Mutating a minibinder against a Thermotoga iron-only hydrogenase system regulator

Target sequence: MEGKILTPGEGIDGSIPPLPVSGEGDFVLEKRFYILTIVVEDRERAYRHVNELLHNFSEDILLRVGYPVREENMAIIFLVLKTDNDTIGALSGKLGQISGVRVKTVPLKR

Starting binder, the first parent: QNEDDFFADFGGFYFEIKGVDKKAKKLIKRMVKRLQKAINAKAPPAVIIRALADLATNLANILIRKFDRDDDDDDDDDELEVEFNFQ

Backbone model:
Amino acid sequence: MEGKILTPGEGIDGSIPPLPVSGEGDFVLEKRFYILTIVVEDRERAYRHVNELLHNFSEDILLRVGYPVREENMAIIFLVLKTDNDTIGALSGKLGQISGVRVKTVPLKR
Amino acid sequence: QNEDDFFADFGGFYFEIKGVDKKAKKLIKRMVKRLQKAINAKAPPAVIIRALADLATNLANILIRKFDRDDDDDDDDDELEVEFNFQ
């Protein structure tokens, strides 16, 4: 029964980087700090999707603080990322497509 | 030691931070412990949310100062301006 291996490979198989950075680097990807606030309503279903999505961006996430506010049937997740504008746009867009999820992104000047 | 990821999960509270040295981990652990006490005391949700935002702000400052260790205070030498807004 201990053989219930929640294979980590399953959780990261979408992160196979065969040529992940084949982007020519023609445009130097400026990395900046971004602060994301994610509010997940209807917590159970949407929260699972959010967790899976954030796992795919785990290399860019420097800080993650999450708390389920059960009295309000929601969860709040704070993130700090240091990444480029394309990556943050992809993450924000994918988060916003999840029903019951609101995201706000604030770039830091520094 | 070495800079490792740091992870904590207390009663539904989830916390993960990357790339912090040993001194920062100790401070972070203390702050998380205080937040956990507030959660266990069943503080009102608004109080907990504000405390979470304050915690995230402090942690972000620790991270950003680590990356910006040049001590150029082109800005104020105050803490980083990190604000989380809710709707």

All structures and effects described here come from computation, not from experiment.

The first step is L52F+N85H+F86Y. Binder Leu52 rests on target Tyr67, while Asn85 and Phe86, in the binder's tail, touch target Lys104 and Val39/Ile76, respectively. Introducing these mutations lowers the predicted affinity, so the parent stays. The variant has no reliable placement on the target, leaving its contacts unknown and the cause open.

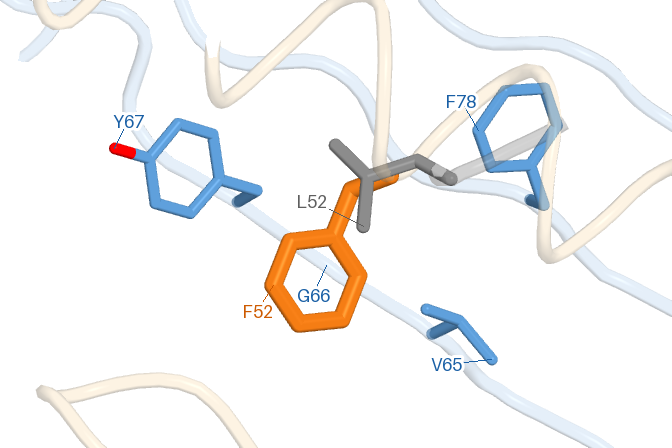
L52F, overlaid on the parent's pose near target Val65, Tyr67 and Phe78, with the old side chain gray, the new one orange and target residues blue. Dashes in these pictures mark polar contacts in a single prediction; the discussion ignores those that don't recur across predictions.

Next comes Y14Q+K18V+L63M. On the binder's second strand, Tyr14 lies against target Arg64 and pairs its backbone with Gly66, while Lys18 hydrogen-bonds to the backbones of target Ser58 and Leu62. Binder Leu63 touches target Leu62. For predicted binding, the combination is harmful. Its pose is uncertain, though losing an aromatic ring and a long polar side chain could plausibly weaken the strand's hold.

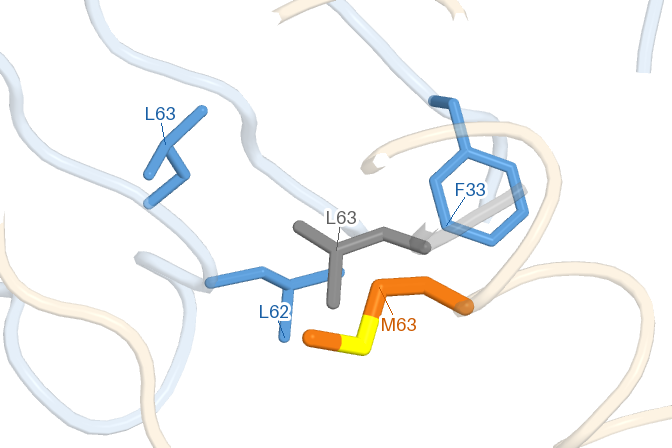
L63M beside target Phe33, Leu62 and Leu63.

In F15M+K18V+I64M+F67Y, the Lys18 mutation joins three others. Binder Phe15 covers target Leu63 and Val65, and binder Ile64 and Phe67 share target Phe33, also touching Leu108 and Leu62, respectively. When you put these in, modelled affinity falls. No dependable pose emerges to show which mutation matters.

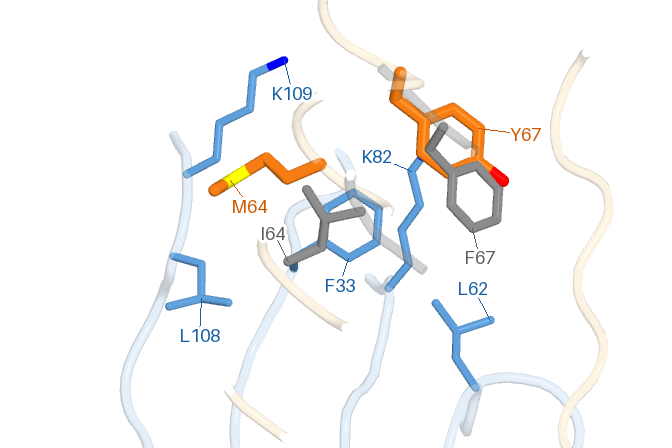
I64M and F67Y near target Phe33, Leu62, Lys82 and Leu108.

Y14F+I17F+I49Y+L80M removes the hydroxyl of binder Tyr14, which sits by target Arg64. Binder Ile17 touches target Leu63, binder Ile49 touches target Val69 and Ile76, and binder Leu80 has no regular partner. The predicted verdict is an impaired binder. Rings may be too bulky for the two isoleucine sites, but without a trustworthy pose that is a guess.

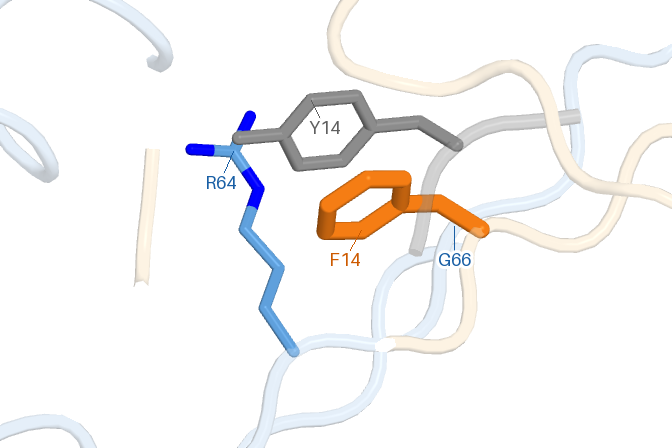
Y14F beside target Arg64 and Gly66.

E16D+K18R+F84L alters binder Glu16 and Lys18, whose backbones pair with target Arg64 and Leu62, and binder Phe84, which lies on target Thr37 and Phe78. All told, this variant is expected to bind more weakly, and its position is unresolved. Both charges are preserved, but aspartate generally suits strands less well than glutamate, which could contribute.

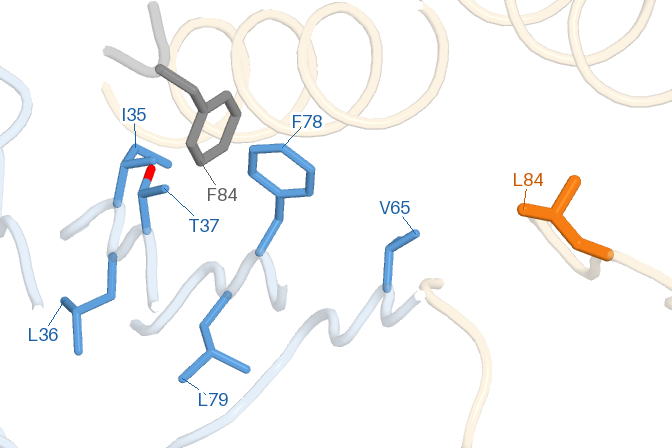
F84L, overlaid on the parent's pose near target Ile35, Thr37 and Phe78.

The following step is F13M+I48Y+F67Q+F84I. Binder Phe13 and Ile48 both touch target Tyr67, with Phe13 also reaching Val65. Binder Phe67 and Phe84 lie on target Phe33 and Phe78, among others. Introducing the set reduces computed affinity. No clear pose results, so the loss cannot be traced to any one of the three removed rings or the added tyrosine.

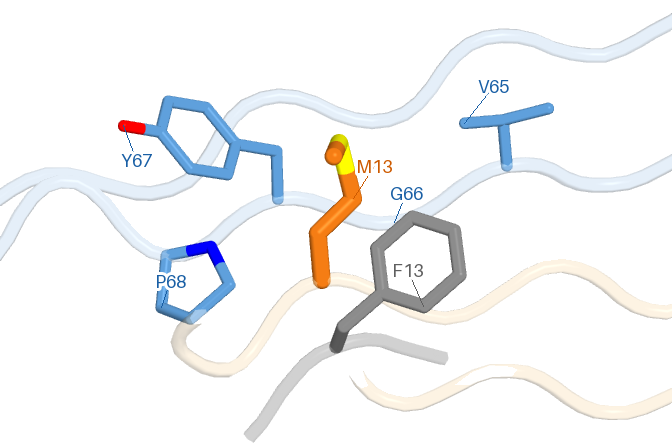
F13M beside target Val65, Gly66, Tyr67 and Pro68.

I39L+E81D+V82I+F86Y keeps each residue's general chemistry. Binder Ile39 touches target Tyr67, Val82 touches target Ile35, Phe86 touches target Val39 and Ile76, and Glu81 has no lasting contact. For modelled binding, these mutations are detrimental. The variant cannot be placed with confidence, so contacts offer no explanation.

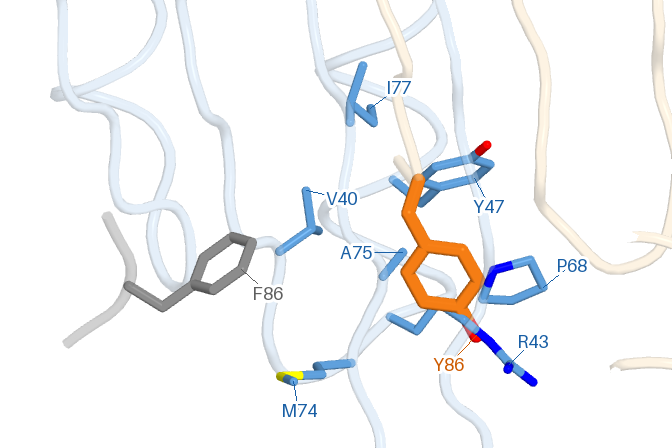
F86Y, overlaid on the parent's pose near target Val40, Arg43, Tyr47 and Ile77.

K18E+D75W+F86L reverses the charge of binder Lys18, the partner of target Ser58 and Leu62. It also replaces binder Asp75, which has no steady contact, and Phe86, which lies on target Val39 and Ile76. With these in place, predicted affinity drops. The pose is unreliable, although glutamate could not donate a side-chain hydrogen bond to a backbone carbonyl as lysine can.

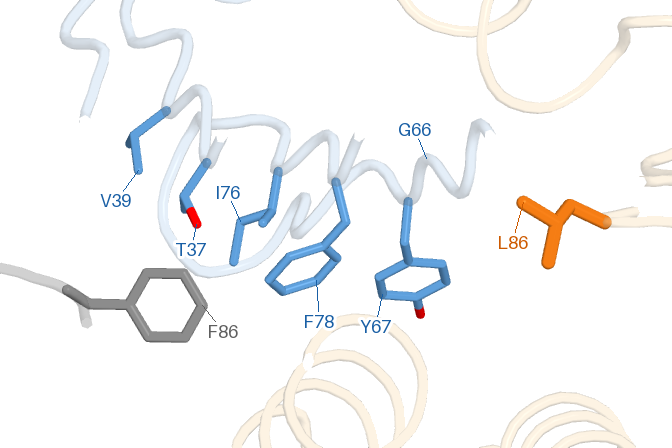
F86L, overlaid on the parent's pose near target Thr37, Val39, Ile76 and Phe78.

K18Q+D75N+E81L+Q87E changes binder Lys18 again, along with Asp75 and Glu81, neither in steady contact, and Gln87, whose backbone bonds to target Arg102. The computed verdict is a poorer binder, with no settled pose. Glutamine can donate hydrogen bonds, but it lacks lysine's reach and charge, which may matter here.

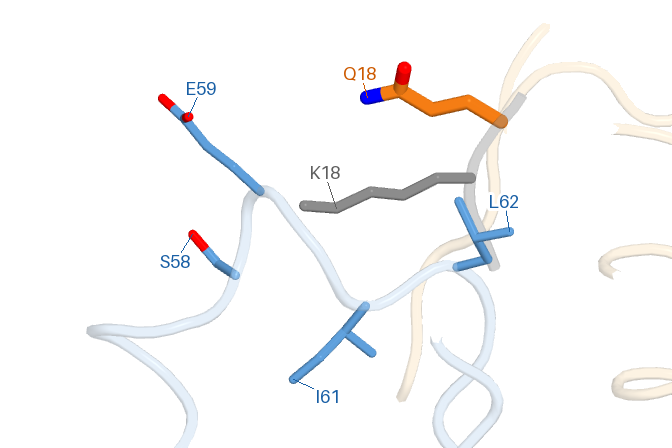
K18Q, overlaid on the parent's pose near target Ser58, Glu59 and Leu62.

K18M+I64V+F86V removes the amine of binder Lys18, trims Ile64 where it meets target Phe33 and Leu108, and shrinks Phe86 over target Val39 and Ile76. Overall, the variant is predicted to bind less strongly, again without a credible pose. Every replacement of Lys18 so far has accompanied a loss, which suggests that lysine is useful, though it has never changed alone.

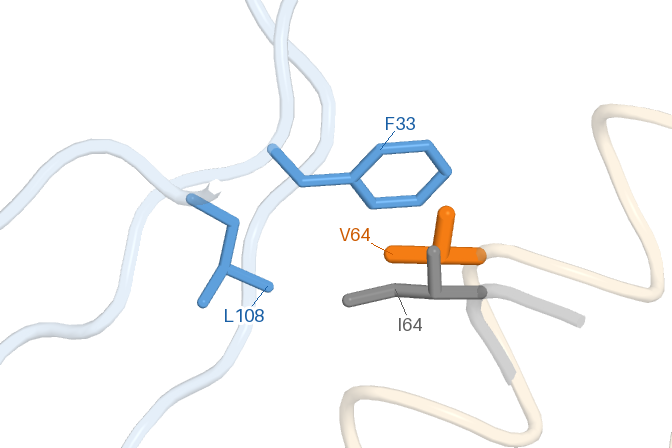
I64V beside target Phe33 and Leu108.

In F13R+A60V+F67P, binder Phe13 starts on target Val65 and Tyr67, Ala60 only grazes target Ile35, Leu63 and Val80, and Phe67 meets target Phe33 and Leu62. Introducing these mutations weakens predicted binding and leaves the pose in doubt. A charge on a hydrophobic patch and a proline in a helix are both plausible causes.

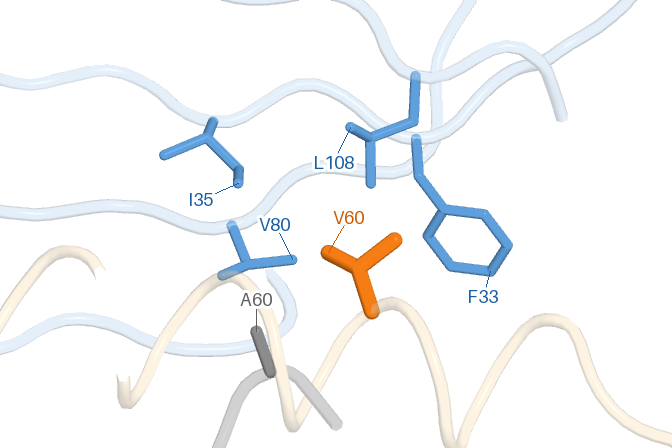
A60V near target Phe33, Ile35, Val80 and Leu108.

The next step is E16Y+P45A+A56V. Binder Glu16 pairs its backbone with target Arg64. On the binder's second helix, Pro45 touches target Val69, Glu71 and Glu72, and Ala56 touches only target Phe78. For predicted binding, the trio is highly beneficial, and the variant becomes the parent.

Val56 now reaches target Ile35, Leu63 and Val65 as well as Phe78, so its two extra methyl groups probably fill a hydrophobic hollow. Tyr16 keeps the backbone bond and is a good strand former, while Ala45 merely brushes the target. The pose shifts, bringing binder Ala60 onto target Val80, while Lys18 loses its bond to target Ser58 and Phe84 leaves target Thr37 and Phe78. Val56 offers the clearest explanation, but its share of the gain is not isolated.

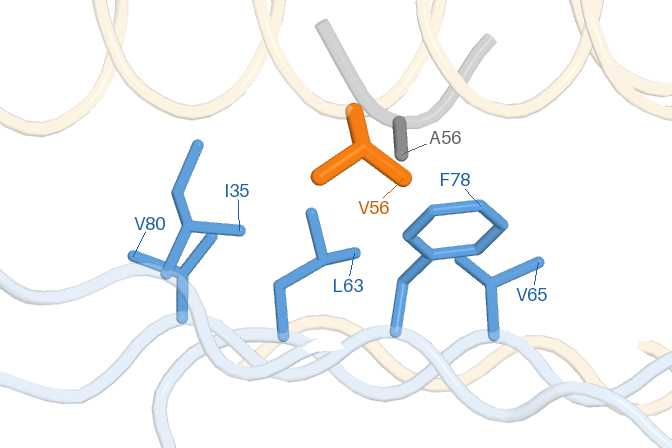
A56V among target Ile35, Leu63, Val65, Phe78 and Val80.

V56I+L63I+F67M enlarges that valine in its four-residue hollow and replaces binder Leu63 and Phe67, which touch target Leu62 and Phe33, respectively. When you put these into the parent, predicted affinity falls sharply, so they are dropped. Ile56 retains only target Val65 and Phe78, Ile63 makes just glancing contact, and Met67 stays on Phe33. The binder moves, and although its Phe86 finds target Tyr67, its Tyr14 loses target Arg64 and Gly66, and its Phe15 loses target Leu63. Isoleucine may overfill the hollow, or the branching at position 63 may unsettle the helix.

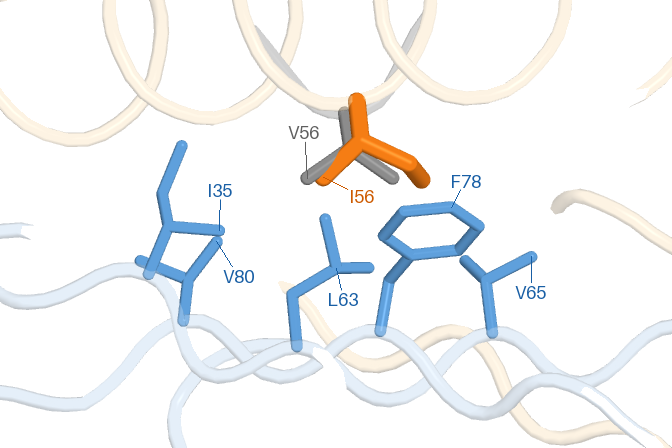
V56I among target Ile35, Leu63, Val65, Phe78 and Val80.

Y14D+L52E+T57L replaces binder Tyr14, by target Arg64 and Gly66, Leu52, now on target Tyr67 and Phe78, and Thr57, which skims target Ile35. The predicted verdict is a severely impaired binder, and the parent is kept. Asp14 still bonds to Gly66 but gives up the packing on Arg64. Glu52 touches and hydrogen-bonds to Tyr67 but leaves Phe78, and Leu57 finds no stable partner. In the shifted pose, binder Leu63 gains target Leu63 and Val80, but binder Phe15 loses target Leu63, and binder Ile39 and Ile48 lose target Tyr67. New hydrogen bonds apparently cannot repay the lost packing and the cost of a charge among hydrophobic residues.

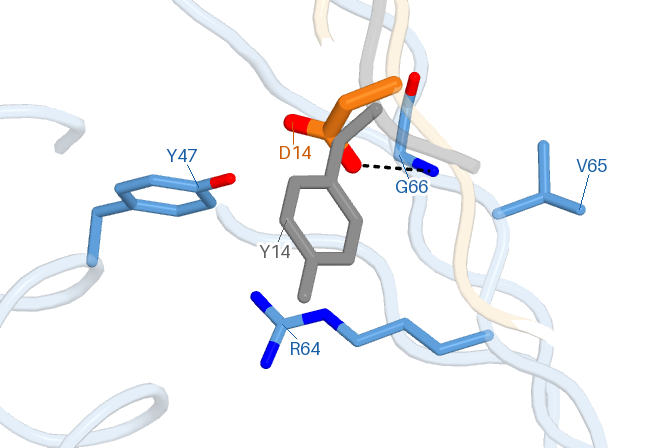
Y14D near target Tyr47, Arg64, Val65 and Gly66.

F7A+K26R+L52I+F67S changes binder Phe7 and Lys26, neither in steady contact with the target, together with Leu52, on target Tyr67 and Phe78, and Phe67, on target Phe33. All told, the variant is predicted to bind more strongly, and it becomes the parent. Ile52 keeps both partners and adds target Val65, suggesting that its shape fits this patch better. Ser67 still touches Phe33 and gains a hydrogen bond to target Lys82, as a small hydroxyl group can at the rim of an interface. Ala7 and Arg26 remain without steady contacts, though indirect effects are possible.

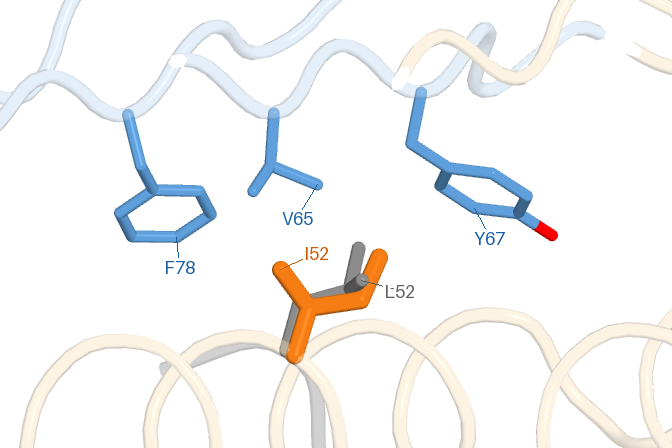
L52I against target Val65, Tyr67 and Phe78.

Y14D+Y16F+I48V+S67L alters binder Tyr14 and Tyr16, which pair with target Gly66 and Arg64, Ile48 on target Tyr67, and the serine bonded to target Lys82. Introducing these mutations greatly lowers the predicted affinity. The pose shifts, although the backbone bonds survive and Val48 still touches Tyr67. Leu67 keeps Phe33 but cannot make serine's hydrogen bond, and Asp14 touches Gly66 but again lacks the packing on Arg64. Y14D appears in two large losses, making it a suspect, though never a lone one.

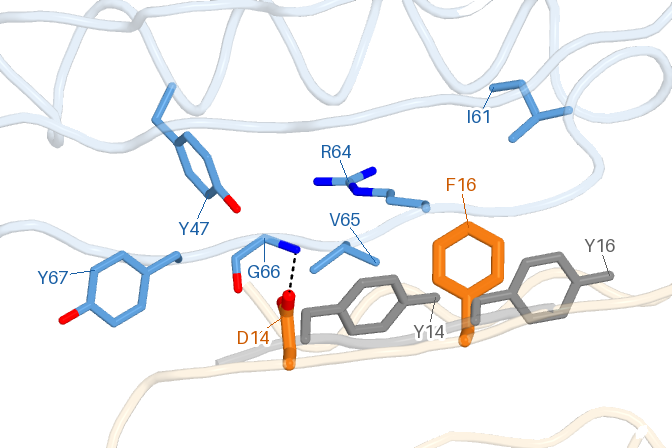
Y16F and Y14D near target Arg64, Val65, Gly66 and Tyr67.

The best design overall, with a confidently modelled interface and far better predicted binding than the start, carries E16Y+P45A+A56V and F7A+K26R+L52I+F67S: QNEDDFAADFGGFYFYIKGVDKKAKRLIKRMVKRLQKAINAKAPAAVIIRAIADLVTNLANILIRKSDRDDDDDDDDDELEVEFNFQ

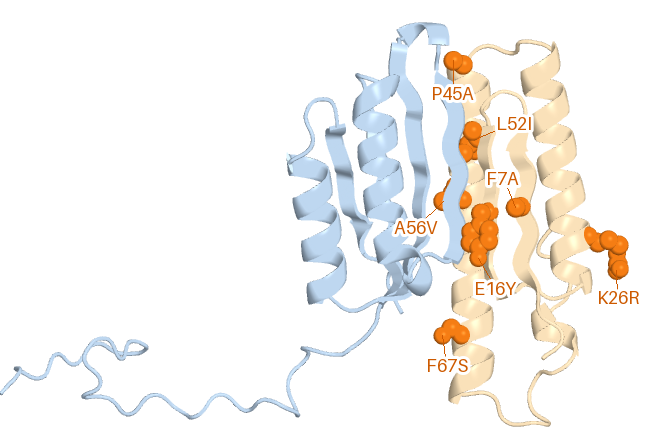
The final complex, with the target pale blue, the binder pale orange and side chains that differ from the start as orange spheres.

Against this target, the predictions favor a binder strand whose positions 14, 16 and 18 pair with the backbones of target Gly66, Arg64 and Leu62. They favor keeping binder Tyr14 on target Arg64, and Lys18, which in the final model bonds to the backbones of target Ser58 and Glu59. Hydrophobic binder residues Phe13, Phe15 and Ile17 cover target Leu63, Val65 and Tyr67.

Along the second helix, the predictions favor medium-sized aliphatic side chains: Ile52 over target Val65, Tyr67 and Phe78, and Val56 among target Ile35, Leu63, Val65 and Phe78. Binder Ile39, Ile48 and Ile49 surround target Tyr67, binder Leu63 and Ile64 cover target Leu62 and Phe33, and small, polar Ser67 reaches target Lys82. The binder's tail makes no steady contact in the final model. With the caution that mutations always came in groups, the predictions argue against acidic residues at binder positions 14 and 52, replacing Lys18, enlarging Val56, and trading Ser67 for a hydrophobic residue.